A methionine on a target helix sat at the heart of this site, touched by both helices of a 66-residue minibinder. It belonged to bacterial 3-ketoacyl-ACP reductase, an enzyme of fatty acid synthesis.

Target sequence: MSIEGKTALVTGGGRGIGRAVAEWLAREGARVAVAGRTVSELAEVSEAVKGIPVQLDVGDRAAIRAAVPRVLEQLGHVDILVNNAGIAESAPFQETPDEAWDRMFAVNVTGAFALCQALIPPMIARGWGRVVNVVSNAGLTGYAYSSGYCASKHAIIGMSKAIALEIARTPVTINCLCPGWVETRMSDEAVTRIEQKTGRSREEARKALTSMSPQRRMVQPDEVAAMVAMLCSHEARSIHGQAIPIDGGQVMT

Starting binder: SKRKFRSPRERQEVEEAFFRALSQRLFIFFVAEAIDDDASDETFEEMQRVVDDRLDGFLAFLKEND

This is the structural model for those sequences.
């Protein structure tokens, strides 16, 4: 897979999956701009990958319009767009605040759309491009207490498919990755509490927590990053408009 | 109070169902931490409370039925 010399913009690039993606793409020879809201996280990642930090709230369309010219000046162009920035909030559906609903759509849907709108046309004009939306298997199924999140993740999949049809005759592809359970500090704490209250070993507590996944383990950020890099290869040029689960078999189509 | 589980397998099936439901409930908390710059100590504390409340209720259920 040769992405050497390509340029990439990764949103939500200061932590978690986005950081893993930025690191993986940089190891493969891409020059990476990492975007996010938290300056200290961006500085750490951009130093590690010898890339460019971009402070950007993708929920703010005016901020996107201001940031895109600066990104283009620093990178020259954007070959690879990874839309990974997102937010999530838990609430019973009848208690979901209006602001939380609107904010999830602004970040998870509109922000990705606005970046696609700004960056796909130049990719087409240059004759090459890759867009990967890091979504969730919540875009393919439902989870209790997450109706706003699930709605926003279903929406970005529908949006991506429509764009894919419009650009199908160009050398640009757009795809969605739909991870399931990605390991976090919070999941580690939940495992610890299961250990403490039930007397299970840590291994048994972890398996208990991952019982939704047929593989009975959490997805690692590097598994998602590897798939992003694969989708950016020449060999992936016929993978287009897809929503691909990475969830140990939890959601199957 | 009477013992209600008929076999170790029946007890195991009940435990598996409980942890599957707990996993499903906790999904959104793990997602929020993994992707959200705004994830807060309040969110972490809420996750802990949900885990504790669900486990305490389930352990009480097991005690009554073992």
């Amino acid at each position: 897979m040769s992405i050497e010399g390509k340029t990439a913009l990764v949103t939500g690039g200061g932590r978690g999956i986005g950081r893993a993606v930025a690191e993986w793409l940089a190891r493969e020879g891409a020059r990476v701009a990492v975007a996010g809201r938290t300056v200290s996280e961006l500085a750490e990642v951009s130093e590690a990958v010898k890339g460019i930090p971009v402070q950007l709230d993708v929920g703010d369309r005016a901020a996107i319009r201001a940031a895109v010219p600066r990104v283009l000046e620093q990178l020259g162009h954007v070959d690879i767009l990874v839309n990974n920035a997102g937010i999530a909030e838990s609430a019973p559906f009848q208690e979901t605040p209006d602001e939380a609903w609107d904010r999830m759509f602004a970040v998870n849907v509109t922000g990705a759309f606005a970046l696609c709108q700004a960056l796909i046309p130049p990719m087409i004009a240059r004759g090459w491009g890759r867009v990967v939306n890091v979504v969730s298997n919540a875009g393919l199924t439902g989870y209790a207490y997450s109706s706003g999140y699930c709605a926003s993740k279903h929406a970005i999949i529908g949006m991506s498919k429509a764009i894919a049809l419009e650009i199908a005759r160009t050398p640009v592809t757009i795809n969605c990755l739909c991870p399931g359970w990605v390991e976090t500090r919070m999941s580690d704490e939940a495992v610890t509490r299961i250990e403490q209250k039930t007397g299970r070993s840590r291994e048994e507590a972890r398996k208990a927590l991952t019982s939704m996944s047929p593989q009975r383990r959490m997805v690692q950020p590097d598994e998602v990053a590897a798939m992003v890099a694969m989708l950016c290869s020449h060999e992936a040029r016929s993978i287009h408009g897809q929503a691909i689960p990475i969830d140990g078999g939890q959601v199957m189509t | 109070s009477k013992r209600k589980f008929r076999s170790p397998r029946e007890r195991q099936e009940v435990e598996e169902a409980f942890f599957r439901a707990l996993s499903q409930r906790l999904f959104i908390f793990f997602v929020a931490e993994a992707i959200d710059d705004d994830a807060s100590d309040e969110t972490f504390e809420e996750m802990q409370r949900v885990v504790d409340d669900r486990l305490d209720g389930f352990l009480a259920f097991l005690k009554e039925n073992d």

That methionine was the target's M186. The binder's first helix laid F19, F27 and F30 against a largely nonpolar target surface that included Y149, W181, M186 and I194. An acidic binder loop then passed the target's R15, R37 and G86, and the second helix followed the target's M186, E189, R193 and K197.

Structures and outcomes were computed rather than measured, with each effect resting on how a prediction model rated the interface. Every candidate was built on the current lead, the best design up to that point.

The first candidate carried M47I in the second helix, and it scored below the starting design. Methionine had rested against the target's M186 and E189, whereas isoleucine reached only M186. The binder's F27 and I35 also lost contact with the target's W181 and Y149, respectively. A shorter side chain, branched near the backbone, probably filled this space less well.

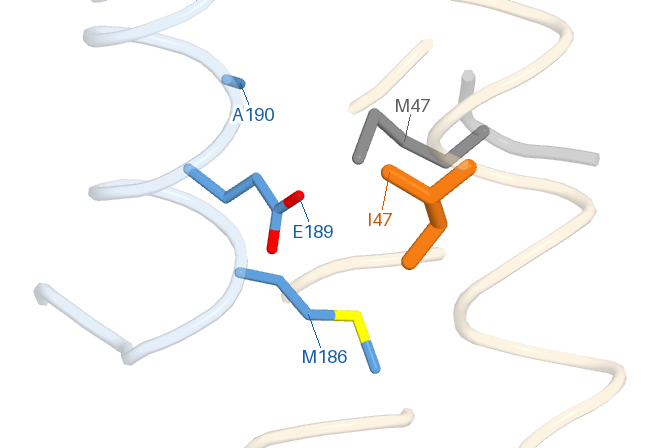
M47I beside target residues M186, E189 and A190, with the old side chain in gray, the new one in orange and the target's residues in blue. Each close-up shows one of several predicted models, with close polar atoms joined by dashes; the text counts only contacts that most of the models share.

Together, E33D, D38G and M47F were predicted to boost binding, and this candidate became the current lead. In the first helix, the shorter aspartate gained a salt bridge to the target's R185 and a hydrogen bond to its backbone. Glycine in the loop gave up a salt bridge to the target's R37, while phenylalanine covered the target's M186 and E189 and extended to A190. A better placed charge and a broader nonpolar face may both have helped, but their shares could not be separated.

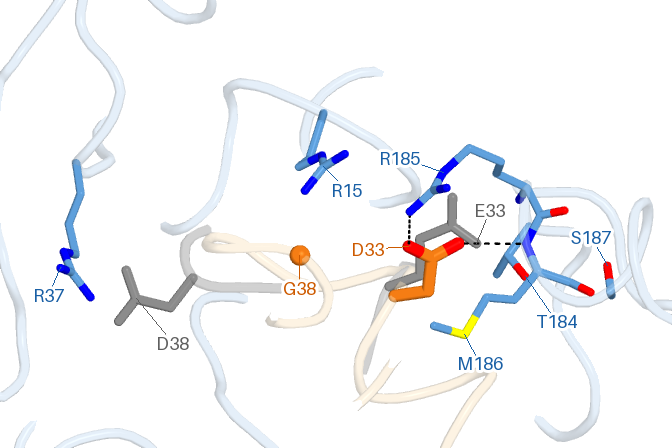
E33D and D38G with target residues R15, R37, T184, R185 and M186.

With I35M in the loop, predicted binding was essentially unchanged, and the lead stayed. Methionine still lay against the target's G86 and I87, but lacked isoleucine's contact with A88 and its backbone hydrogen bond to R15. Those interactions apparently counted for little here.

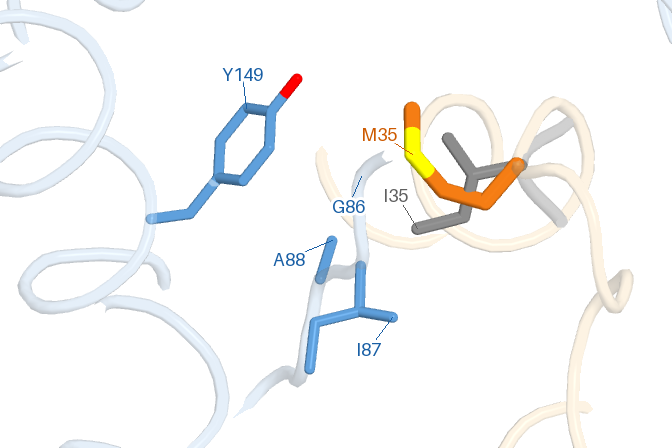
I35M near target residues G86, I87, A88 and Y149.

The candidate combining R25L, D33L and A34Y, all in the first helix, scored far below the current lead. In the lead, R25 touched the target's Y145, A34 grazed its T184, and D33 bonded to its R185 and M186. The altered binder could not be placed reliably, so its contacts were unknown. Removing the aspartate's polar bonds was one plausible cause, and crowding by the bulky tyrosine was another.

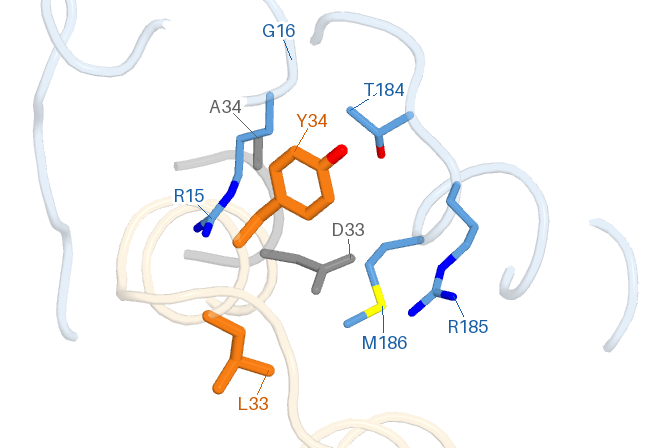
D33L and A34Y with target residues R15, T184, R185 and M186.

F19N, D33K and D56E gave what was expected to be a much weaker binder. Again, no trustworthy bound arrangement emerged. The binder's F19 had nestled among the target's I194, R200 and A208, while D33 and D56 had paired with the target's R185 and K197. Asparagine removed a hydrophobic ring and lysine reversed a charge that had faced an arginine, so either seemed a likelier cause than the exchange of one acid for another.

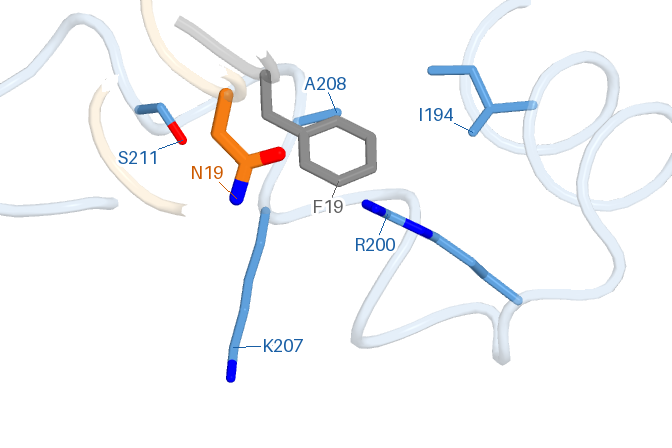
F19N among target residues I194, R200, A208 and S211.

The loop substitution I35S improved predicted binding and was carried forward. Serine kept the backbone hydrogen bond to the target's R15 and the contact with I87, but gave up isoleucine's contacts with G86 and A88. Next door, the binder's D36 gained a backbone-to-backbone hydrogen bond with the target's G86. Since the bulky methionine had made no difference, a small polar residue may have let the loop settle closer.

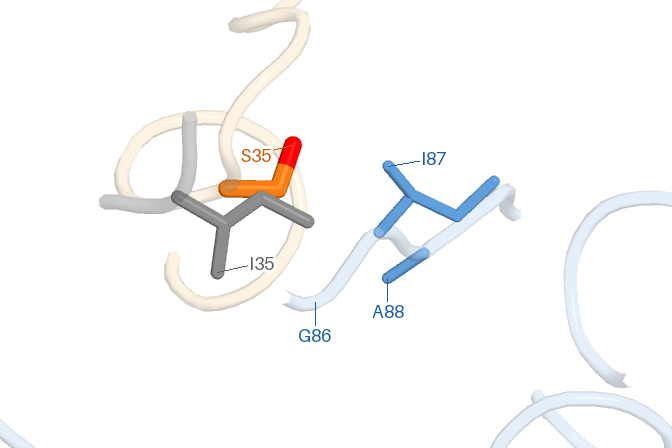
I35S beside target residues G86, I87 and A88.

L55I, in the second helix, scored about level with the current lead and was not kept. Isoleucine lost leucine's contact with the target's R193 but still met I194 and K197, suggesting that either aliphatic shape served this patch.

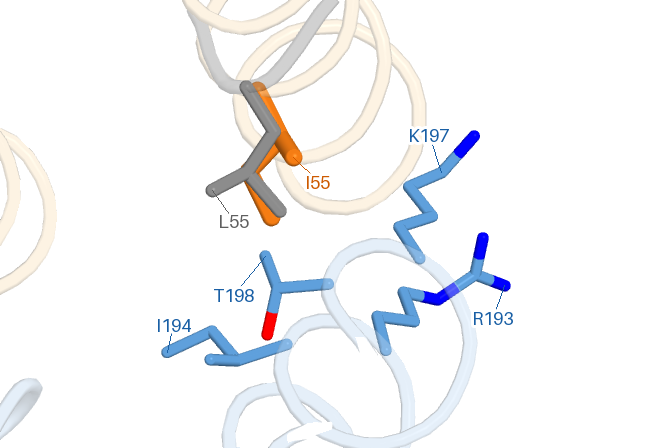
L55I with target residues R193, I194, K197 and T198.

F47Y left predicted binding about where it was. The ring still covered the target's M186, E189 and A190, and the hydroxyl added hydrogen bonds to E189 and the backbone of A190. Meanwhile, the binder's D33 lost its bond to the backbone of the target's R185. New hydrogen bonds often only repay the cost of shedding water, which may have been the case here. Phenylalanine stayed.

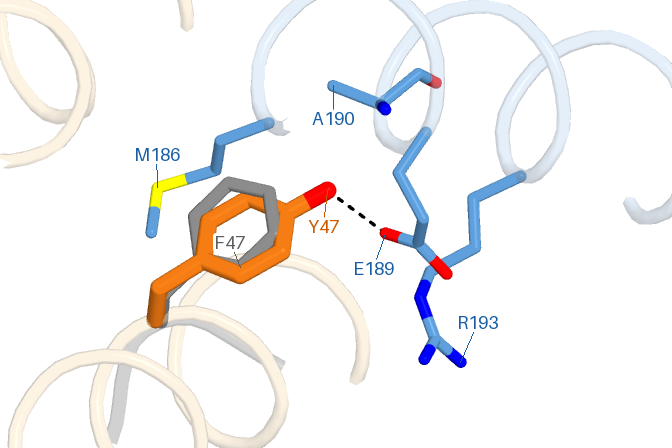
F47Y beside target residues M186, E189, A190 and R193.

D33E, G38D and F47M restored three starting residues, and the candidate greatly underperformed the current lead in silico. The contacts explained this poorly: glutamate still paired with the target's R185, aspartate regained its bridge to R37, and methionine touched the same residues as the ring. The binder's S35 did lose its hold on the target's R15 and I87, so the serine may have depended on the surroundings in which it was introduced.

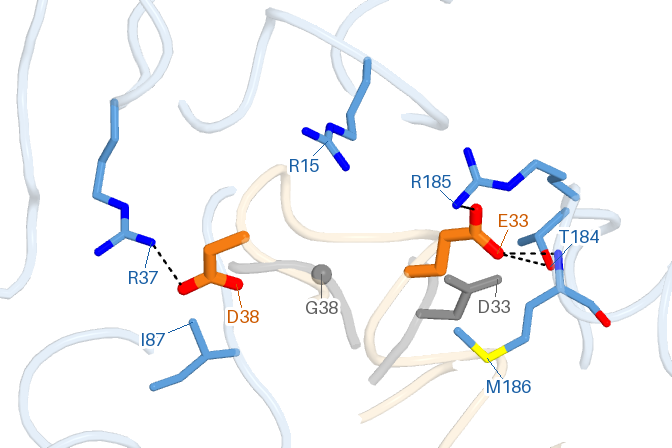
D33E and G38D with target residues R15, R37, I87 and R185.

Predicted binding was reduced by S23I, V31I and F44I together. In the first helix, I23 added the target's L209 to serine's contacts with W181 and M212, and I31 kept the target's A88 and Y149. In the second, I44 still met the target's M186. However, the binder's F27, I28 and S35 lost their respective links to the target's A138, Y149 and R15. Extra bulk may have nudged the first helix out of position, though no single substitution could be blamed.

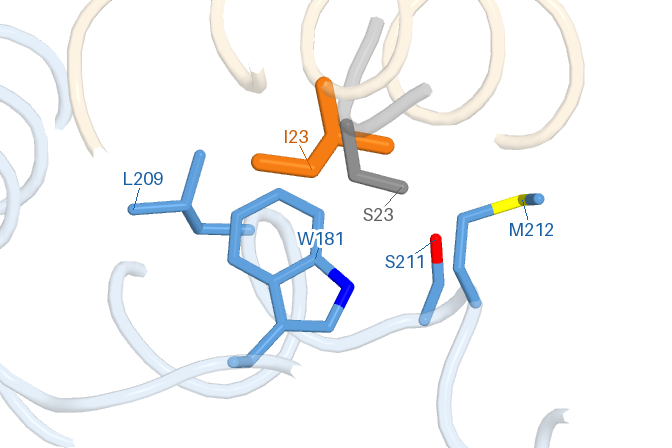
S23I among target residues W181, L209, S211 and M212.

A candidate with Q24V, D52E and L59W was expected to be a weaker binder than the current lead. Valine preserved the first helix's contact with the target's M212, and tryptophan in the second helix reached T198 as well as K197. The binder's D52, though, had formed salt bridges to both R193 and K197 of the target, and glutamate held only R193. That loss may have outweighed the added surface.

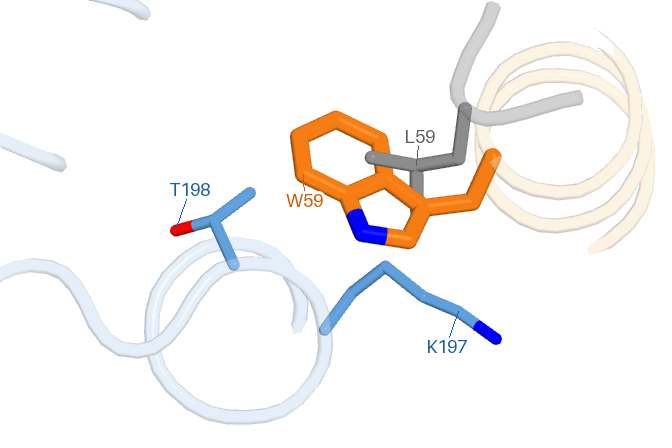
L59W next to target residues K197 and T198.

On its own, R25M was predicted to diminish binding. Arginine had leaned from the first helix onto the target's Y145, while methionine found no stable partner. A flat, positively charged guanidinium group pairs well with an aromatic ring, which could explain why a merely nonpolar chain fell short.

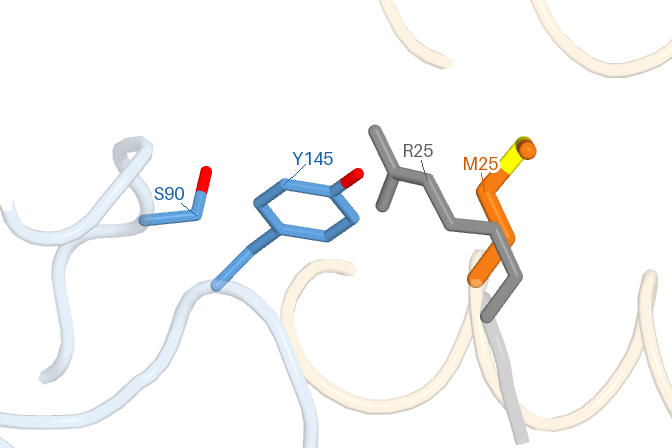
R25M with target residues S90 and Y145.

F29Y, in the first helix, performed on a par with the current lead in silico and was set aside. Phenylalanine had rested on the target's S90, and tyrosine only brushed S90 and M186. This position seemed peripheral enough to tolerate a hydroxyl without using it.

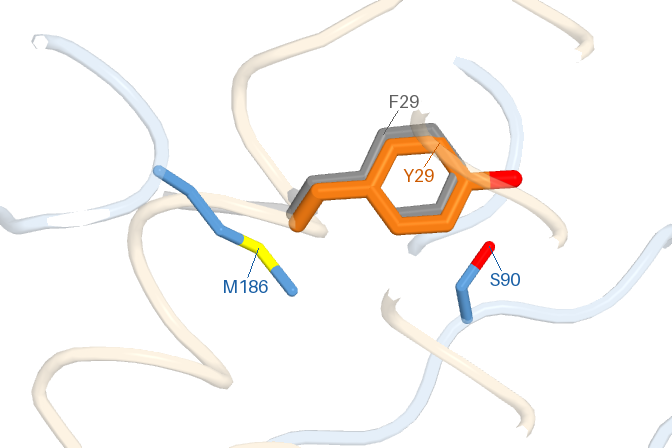
F29Y near target residues S90 and M186.

The F47L candidate scored below the current lead. Leucine retained the target's M186 and E189 but fell short of A190. Elsewhere, the binder's T43 gained the target's M186, and its L55 lost the target's R193. Taken with the isoleucine and tyrosine results, this suggested that a broad aromatic ring suited the position better than a branched aliphatic chain.

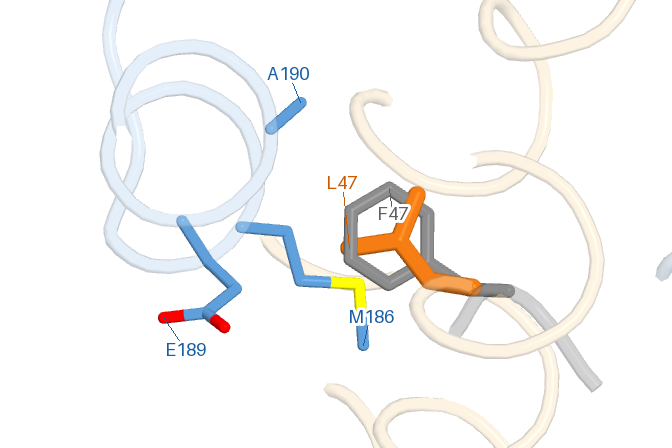
F47L beside target residues M186, E189 and A190.

With F30W, D33L and L59Q, predicted binding was sharply reduced. Tryptophan kept the target's W181, M186 and S187 but missed A190 and L209, which phenylalanine had reached. Leucine still touched the target's M186 but could form none of the aspartate's polar bonds, and glutamine met the target's T198 instead of K197. Every candidate that replaced D33 had scored far lower, pointing to that residue, although it was never changed alone.

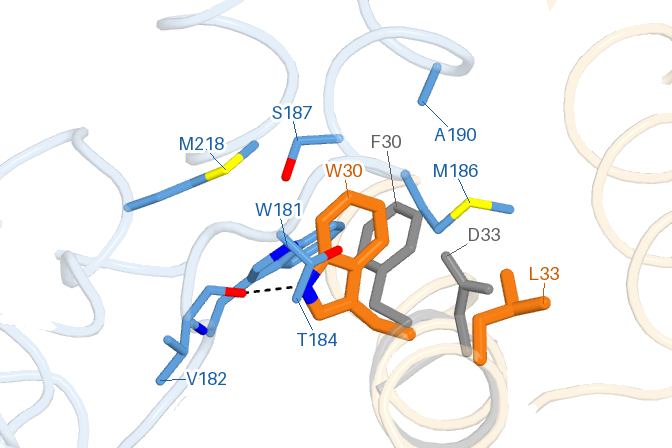
F30W and D33L among target residues W181, T184, M186, S187 and A190.

The combination of V31A, D36G and F44Y outperformed the current lead in silico and replaced it. Alanine kept valine's contact with the target's Y149 but not A88. Glycine gave up the aspartate's hydrogen bonds to the target's G86 and only skimmed the surface, while the binder's S35 left the target's R15 and I87 to bond with the G86 backbone. Where phenylalanine had met only the target's M186, tyrosine also lay against R185 and E189 and hydrogen bonded to E189. The wider contact, the rearranged loop or the reduced bulk could each have contributed.

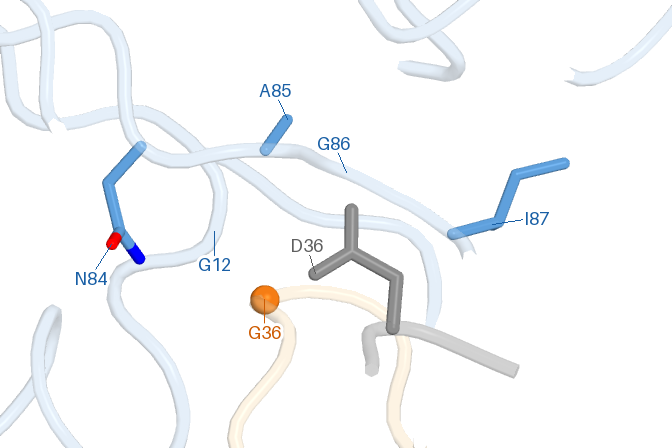
D36G with target residues G12, N84, A85, G86 and I87.

This candidate was the best overall. It carried V31A, E33D, I35S, D36G, D38G, F44Y and M47F, scored far above the starting design, and had a confidently predicted interface.

Final binder: SKRKFRSPRERQEVEEAFFRALSQRLFIFFAADASGDGASDETYEEFQRVVDDRLDGFLAFLKEND

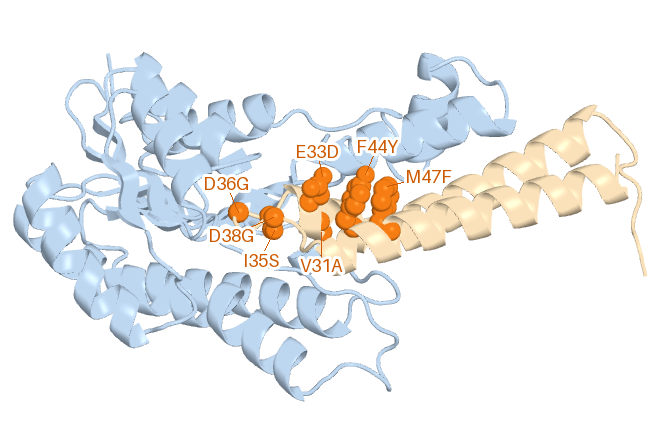
The whole final complex, with the target in pale blue, the binder in pale orange and the side chains that differ from the start as orange spheres.

The predictions favored a binder that surrounded the target's M186 with aromatic rings, at binder positions 30, 44 and 47. The evidence was clearest at 47, where phenylalanine and tyrosine served equally. The binder's F19 and F27 covered the neighboring nonpolar surface, though neither was tested alone.

Around this core, the favored designs had a short acid at binder position 33, facing the target's T184 to M186, and arginine at 25 against the target's Y145. They kept aspartates at 52 and 56 opposite the target's R193 and K197, with an aliphatic residue at 55. In the loop, small residues fared best: serine at 35 was predicted to help by itself, while the glycines at 36 and 38 arrived only alongside other substitutions.

The predictions argued against branched aliphatic residues at binder position 47 and methionine at 25. With less certainty, because the substitutions came in groups, they also argued against replacing the binder's D33, making position 19 polar, lengthening the acid at 52, or adding bulk at 23, 30 and 31.